R80 is the residue to look at first on this target, an MBL fold metallo-hydrolase from Halobacteria (the sequence shown may be just one domain of it). It is an arginine at the edge of the site, with a second arginine, R83, close by in the sequence and a run of polar loop residues, T56 to H59, also within the binder's reach. The rest of the site is much greasier: M1, V3, Y22, L24, P28, I30, V32, L99, P101 and I105. A binder has to satisfy both halves. Keep in mind that everything here is computed: the complexes are model-generated, and the binding effects are predictions from scoring those interfaces, not measurements.

The target: MNVASVAVPVRTRAPGGTTNAYLLGEAPSILVDPAARTDELDRLVEERSVEHVVVTHTHPDHVGAVDAYAAETGATVWSRYGRSERFREATGRDPDRELLPGATID

The binder is a 74-residue minibinder. At the start, its D15, E17 and E18 face the target's arginines and histidines, its F5 and V7 sit on a strand that pairs with the target's I105 and A103, and its D26, Y32 and I58 cover the target's M1 and V3. Each candidate below changes the running best of the moment.

The starting binder: QTQRFPVYIIPDPDDDEEKTAYLLEDNDGNIYLLGTKSSIEYLKKKYPGIKLEYNEKIKMYILPGDSKIELELQ

Folding the sequences together gives this model.
């Protein structure tokens, strides 16, 4: 499938001050780890049919744009397995689904 | 939502949260690695001869769907 990556800023802990967000596929597209908004990431999200947001890290500086992109796209938010409390503390919302062993994003 | 993306969990010792990485499979059987380099070392040890391809543009390791190696994932 068509994959795009965007380096987005993180405020703390990351060497170099950036981390990667990914868009996997076009329609549907999976937005992975949107730590922050950028003009480039906004453009890619607008060009694709983002149906899922997948969060693989729950540190507060890695989830900064999760709620915003989920609200704009209506996408299902998937959290790392077993991290719902930490996810809510970091993002201000619960995930819709968890990436359990054997999970399928659908 | 007509497409399905199986997700697999593998060890990733350098991951600072759960020591795990994620593999995401697309409908053509391509597998996308969401993890650190230590998960690549795990895969190479478990599947000698695995041909993980690094895509420099997107900074991600990918196992192409036409690989000769069938992974035993769960």
């Amino acid at each position: 499938m068509n994959v795009a990556s965007v380096a987005v800023p993180v405020r703390t802990r990351a060497p170099g001050g950036t981390t990667n967000a990914y868009l996997l596929g076009e329609a549907p597209s999976i937005l992975v780890d949107p730590a922050a908004r950028t003009d480039e990431l906004d453009r890619l999200v607008e060009e694709r049919s983002v149906e899922h947001v997948v969060v693989t890290h729950t540190h507060p500086d890695h989830v900064g744009a999760v709620d915003a992109y989920a609200a704009e796209t209506g996408a299902t938010v998937w959290s790392r397995y077993g991290r719902s409390e930490r996810f809510r503390e970091a993002t201000g919302r619960d995930p819709d689904r968890e990436l359990l062993p054997g999970a399928t994003i659908d | 939502q007509t497409q399905r993306f199986p997700v697999y969990i593998i060890p990733d010792p350098d991951d600072d949260e759960e020591k795990t990485a994620y593999l995401l499979e697309d409908n053509d059987g391509n597998i996308y690695l969401l993890g650190t380099k230590s998960s690549i070392e795990y895969l190479k040890k478990k599947y000698p001869g695995i041909k993980l391809e690094y895509n420099e543009k997107i900074k991600m390791y990918i196992l192409p769907g036409d690989s000769k190696i069938e992974l035993e994932l769960q």

The first candidate is D15E+E18D, two acids trading lengths in the loop facing the arginines. In the starting design, D15 hydrogen-bonds to the target's H57 and forms a salt bridge (a contact between opposite charges) with R80, while E18 packs against R80 and R83 and bridges to R83. Let's talk about D15E+E18D: it isn't predicted to change binding to the target noticeably, so the running best stays put. In the model, E15 now bridges to R83 and its backbone also hydrogen-bonds there, while D18 hydrogen-bonds to H59. The partners shuffle but both negative charges remain, which probably explains the tie.

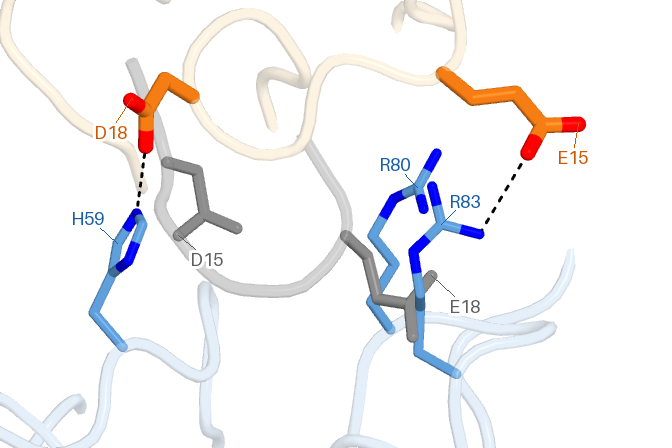
Close-up of D15E and E18D near the target's H59, R80 and R83, with the old side chains in gray, the new ones in orange and the target's residues in blue. Throughout, dashed lines are the polar contacts of just the one model drawn; the text goes by what most predictions agree on, which may be fewer bonds.

Next up is E18K+M60T. E18 is the loop acid that bridges to the target's R83, and M60, on strand 5, rests against the target's Y22. All told, the E18K+M60T variant is predicted to bind the target more weakly, and it is dropped. K18 loses the bridge to R83 and leans on H59 instead, though the binder's D15 picks up a bridge to R83. T60 still touches Y22. A positive charge near two arginines is a plausible culprit, but with both swaps made at once, neither can be blamed alone.

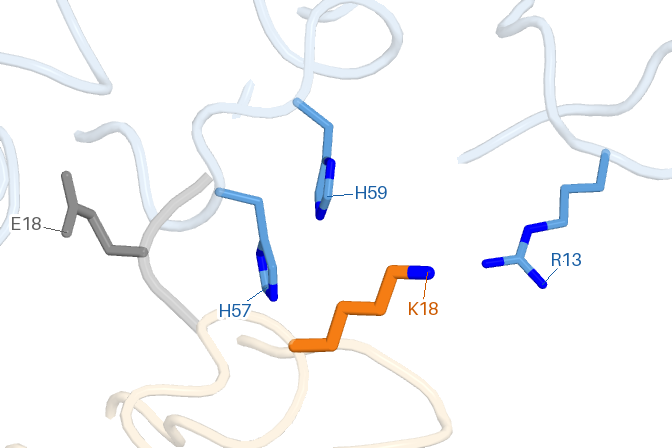
Close-up of E18K, showing the target's R13, H57 and H59.

Now D26E, a single swap on strand 2. The side chain of D26 hydrogen-bonds to the backbone of the target's M1 and packs against that residue too. When D26E is applied, contact with the target is predicted to weaken, so the running best is unchanged. E26 has the same charge on a longer side chain, and in the model it leaves M1 and hydrogen-bonds to the backbone of G25 instead. The likely reading is that the extra length costs the binder its hold on M1, even though the binder's K57 now packs there.

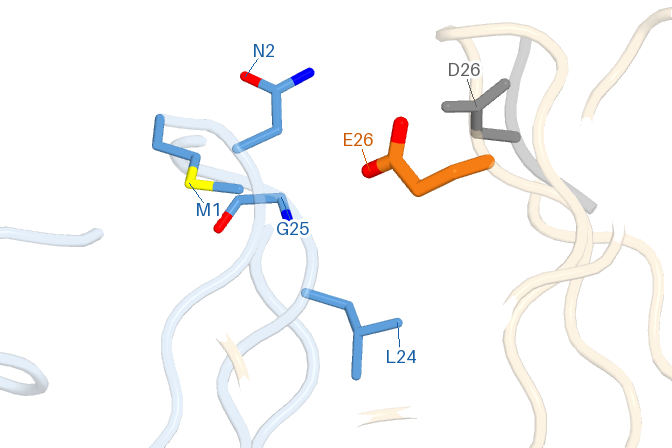
Close-up of D26E, showing the target's M1, N2, L24 and G25.

Y22I stays on strand 2. The binder's Y22 packs against the target's T56, R80 and L99, and its side chain also hydrogen-bonds to R80. Evaluated for binding, Y22I is predicted to help, and it becomes the new running best. What's interesting is that the contact list gets no richer at this position: I22 keeps T56 and R80, but the hydrogen bond is gone and L99 is no longer a steady contact. The binder's D15 does gain packing on H57. The contacts don't really explain the gain; perhaps a compact, nonpolar side chain simply suits this spot better than a large one with a polar end.

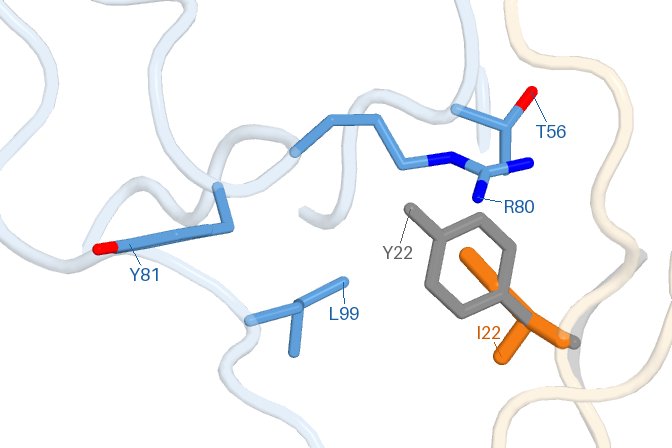
Close-up of Y22I, showing the target's T56, R80, Y81 and L99.

L73N works near the binder's C-terminus, in a loop. L73 makes no steady contact with the target. Shown here is this binder carrying L73N, which is predicted to match the running best in binding the target, so nothing is carried forward. N73 does pack against the target's P101, and the binder's I9 touches P101 as well, while the binder's L24 lets go of I30. One more contact at the rim is evidently not worth much in the prediction, probably because a small polar side chain has little to offer a proline.

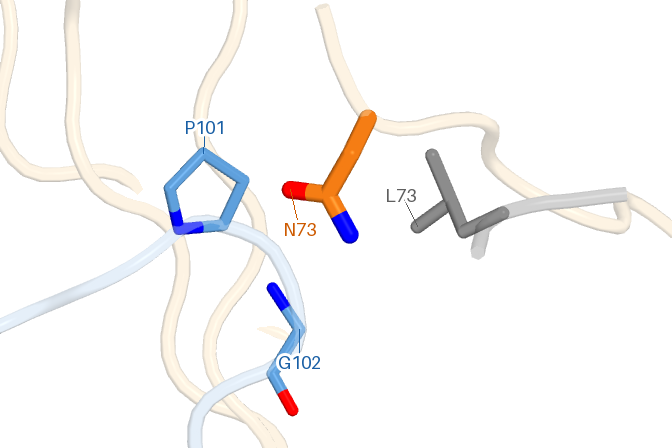
Close-up of L73N, showing the target's P101 and G102.

R4H sits at the other end of the chain. R4 packs on the target's T104 and forms a salt bridge with D106. Let's talk about R4H: the prediction is no real change in binding to the target, and the running best keeps its arginine. H4 still packs on T104, and it both packs on and hydrogen-bonds to D106. The full-length charged side chain is gone, but a polar partner for the acid remains, which is likely enough to hold things level.

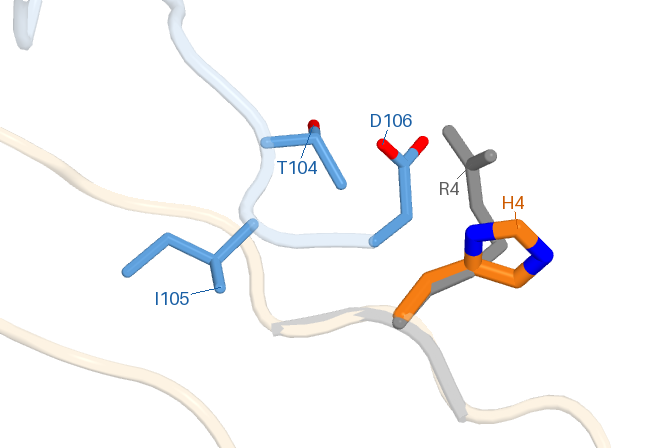
Close-up of R4H, showing the target's T104, I105 and D106.

The next candidate is E17D+L33M. E17 is busy: it packs on the target's H57, and its side chain hydrogen-bonds to T58 and to the backbone of T58 and H59. L33, on strand 3, has no steady target contact. All told, the E17D+L33M variant is predicted to bind the target more weakly, so it isn't kept. D17 gives up T58 altogether, hydrogen-bonding to H59 and bridging to R86. M33 touches nothing steadily, just like L33. The shorter acid probably can't keep the old set of loop contacts, though the pair was never split to prove that.

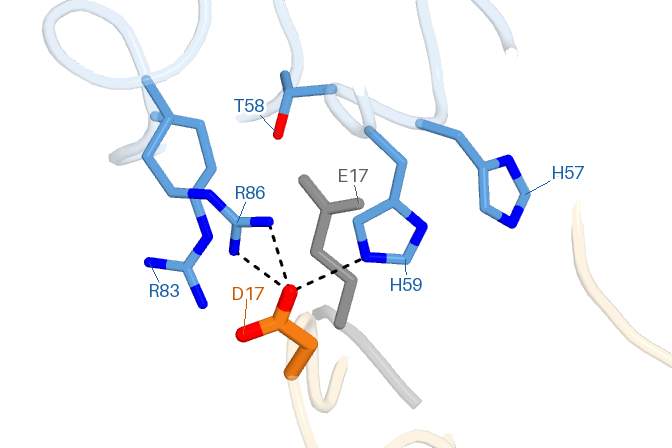
Close-up of E17D, showing the target's H57, T58, H59, R83 and R86.

M60F goes back to strand 5, where M60 packs on the target's Y22. When M60F is applied, contact with the target is predicted to weaken severely, and the running best keeps its methionine. The model doesn't settle on a trustworthy placement for this candidate, so there are no new contacts to interpret. A bulky, rigid ring in place of a flexible side chain may not fit here, but that's a guess from size and shape alone.

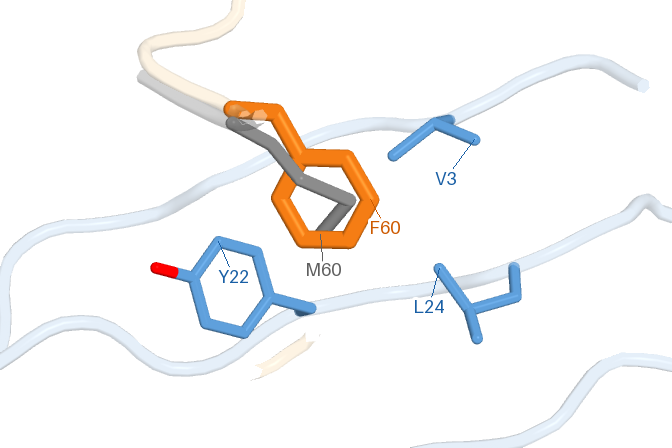
Close-up of M60F, showing the target's V3, Y22 and L24.

E18K+L34R puts in two positive charges. E18 packs on the target's R80 and bridges to R83; L34, on strand 3, packs on the target's Y22 and V32. Binding was evaluated for E18K+L34R, which is predicted to hurt it badly, so both swaps are discarded. Again the modelled pose is too uncertain to read contacts from. Chemically, there are two suspects: a lysine near arginines, and an arginine where a leucine had greasy neighbours. This candidate can't say how much each contributes.

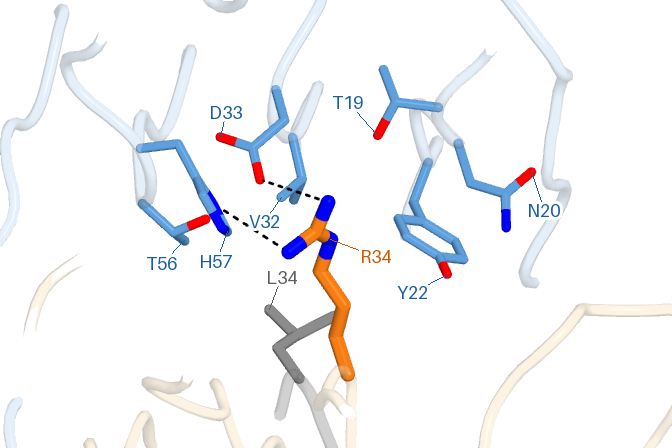
Close-up of L34R, showing the target's T19, N20, Y22, V32, D33, T56 and H57.

I58L is about as gentle as a swap gets. I58, in a loop, packs on the target's V3 and A4, and its backbone hydrogen-bonds to S5. Shown here is this binder carrying I58L, which is predicted to underperform the running best in binding the target, so I58 stays. Locally, nothing looks wrong: L58 keeps all of those contacts and adds packing on S5. The losses are elsewhere, with the binder's Y32 dropping its hydrogen bond to the backbone of M1 and its L34 leaving Y22. The different branching may nudge the neighbours, but the contacts at position 58 don't account for the result.

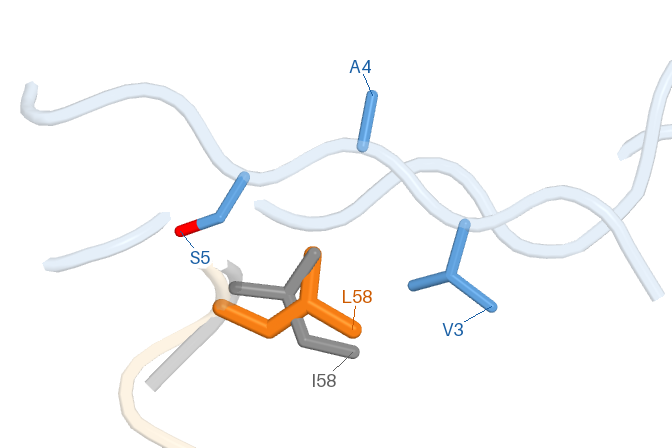
Close-up of I58L, showing the target's V3, A4 and S5.

K59R is next door, on strand 5. The only listed contact of K59 is a hydrogen bond from its backbone to the target's Y22. Let's talk about K59R: it isn't predicted to shift binding to the target to any meaningful degree, and the running best stays as it is. R59 makes the same backbone hydrogen bond. Since the side chain has no listed role and the positive charge is retained, a tie makes sense.

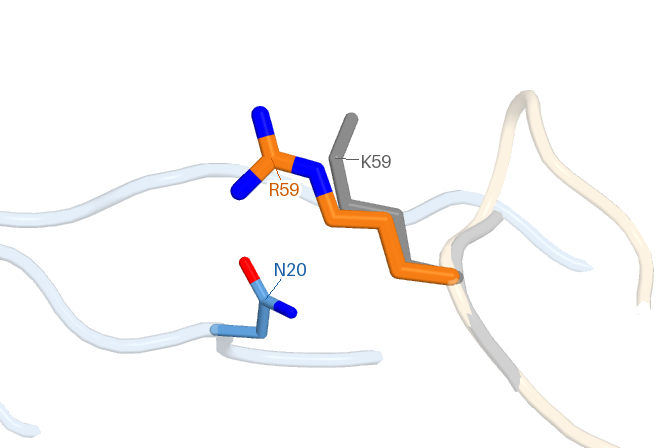
Close-up of K59R, showing the target's N20.

P6K+I58W pairs a strand 1 swap with a return to position 58. P6 only grazes the target's A103 and T104, while I58 packs on V3 and A4 and has its backbone hydrogen bond to S5. All told, the P6K+I58W variant is predicted to bind the target more strongly, and both swaps are carried forward. K6 still does little more than brush A103. W58 keeps V3 and the backbone bond to S5, loses A4, and gains a side-chain hydrogen bond to the backbone of V3. A large aromatic that can also hydrogen-bond is a good candidate for the source of the gain, but P6K came along with it, so the credit stays shared.

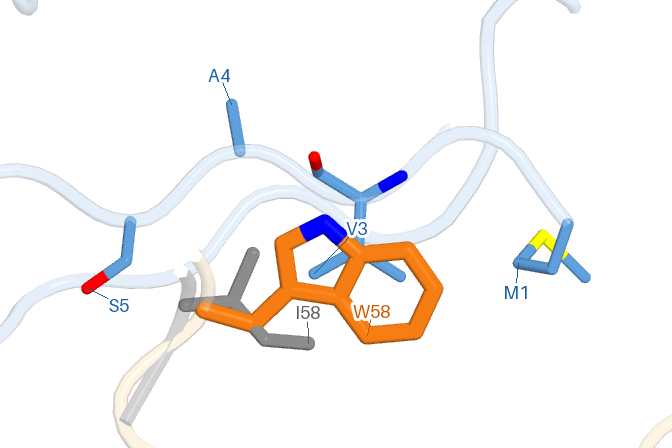
Close-up of I58W, showing the target's M1, V3, A4 and S5.

I22E revisits strand 2. I22 now packs on the target's T56, R80 and L99. When I22E is applied, contact with the target is predicted to weaken, so the isoleucine stays. That may surprise you, because E22 does form a salt bridge with R80 and still packs on T56 and L99. But the binder's D15 turns to R80 and gives up H57, and its E17 loses a bridge to R86. My inference is that a charge placed against L99 costs more than another bridge to R80 returns.

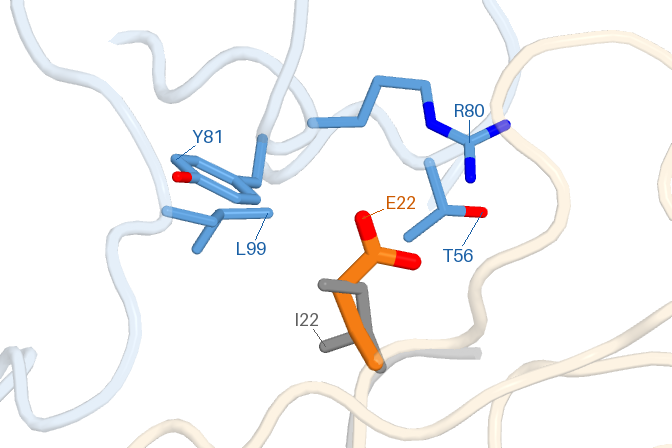
Close-up of I22E, showing the target's T56, R80, Y81 and L99.

F5W is on strand 1. F5 packs on the target's M1, L24 and I30, and its backbone pairs with that of I105. Binding was evaluated for F5W, which is predicted to help, making this the new running best. W5 keeps the backbone pairing, M1 and I30, gives up L24, and adds packing on P28 and I105. The larger aromatic surface likely covers this greasy patch better, and because the swap was made alone, the predicted gain belongs to it.

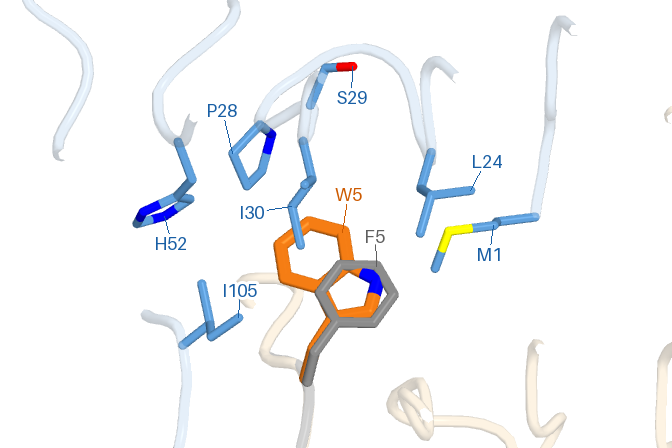
Close-up of F5W, showing the target's M1, L24, P28, S29, I30, H52 and I105.

L73N comes round again, this time on the updated binder. L73 still has no steady target contact. Shown here is this binder carrying L73N, which is predicted to match the running best in binding the target, so the leucine stays. As before, N73 packs on P101; the binder's I22 also touches T56. The same inference holds: a small polar side chain gains little from a proline at the rim.

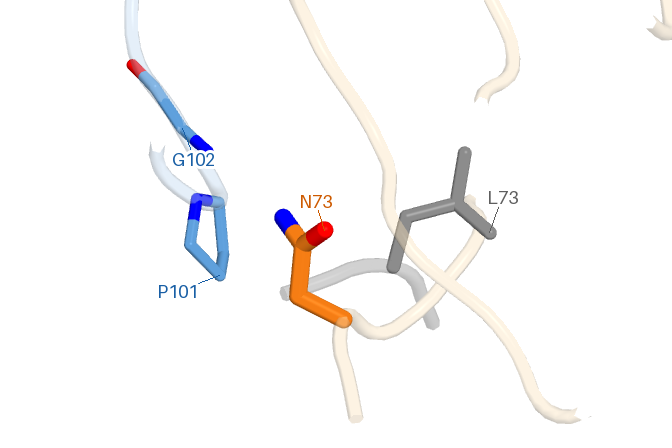
Close-up of L73N on the updated binder, showing the target's P101 and G102.

Y32N changes strand 3. Y32 packs on the target's M1 and V3, and its side chain hydrogen-bonds to the backbone of M1. Let's talk about Y32N: it is predicted to hurt binding to the target badly, and the tyrosine stays. N32 hardly reaches M1 or V3, and the hydrogen bond disappears. Farther off, the binder's D15 loses H57. Asparagine is polar too, but it's much smaller and has no ring, so the likely loss is the aromatic cover over M1 and V3.

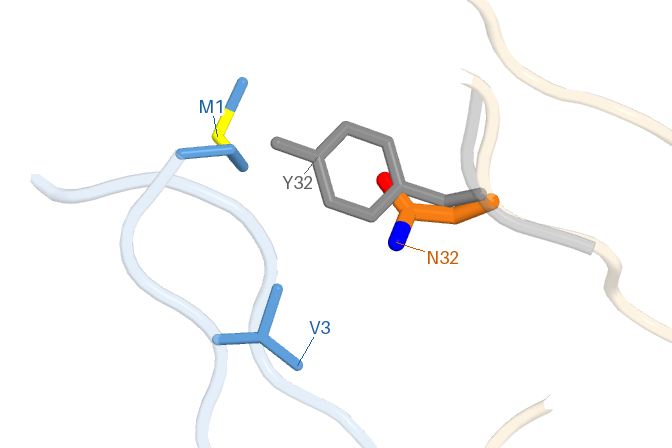
Close-up of Y32N, showing the target's M1 and V3.

That makes the F5W candidate the overall best. It carries P6K, Y22I, I58W and F5W together, and it is predicted to bind far more strongly than the starting design, with a confidently modelled interface.

The final binder: QTQRWKVYIIPDPDDDEEKTAILLEDNDGNIYLLGTKSSIEYLKKKYPGIKLEYNEKWKMYILPGDSKIELELQ

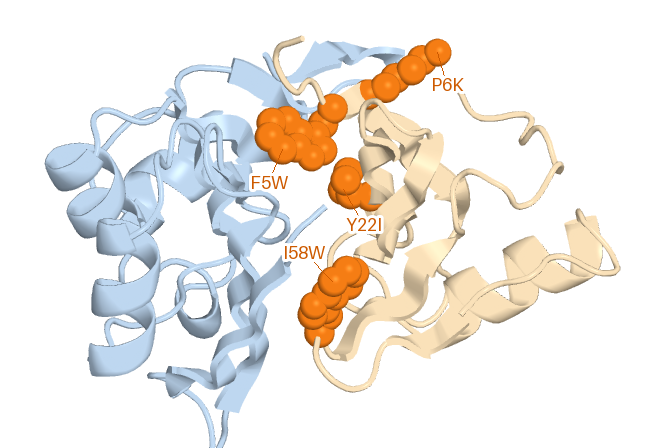
The whole final complex, with the target in pale blue, the binder in pale orange and the side chains that differ from the start as orange spheres.

So what does this target want, as far as the predictions go? Over M1, V3, P28, I30 and I105, they favor broad aromatics: W at binder position 5, Y at 32, and probably W at 58, with the caveat that it arrived alongside P6K. Don't shrink Y32, and don't assume leucine can stand in at 58. At 22, beside R80 and L99, a compact aliphatic is favored over both tyrosine and glutamate, salt bridge or not. At 60, keep the methionine against the target's Y22; phenylalanine fares very badly, and threonine was only tried alongside E18K.

Facing the arginines and the T56 to H59 loop, keep acids at 15, 17 and 18. Length seems flexible at 15 and 18, at least when both change together, while E17 looks better long, though its shorter version was tested only with L33M. Lysine at 18 sits in two weaker candidates, each with a partner swap, so treat it as a risk rather than a proven fault. The same goes for arginine at 34, where leucine has greasy company. D26 should stay short to hold M1. Positions 4, 59 and 73 tolerate the swaps tried, so they are places to adjust other properties, not places to look for much more binding.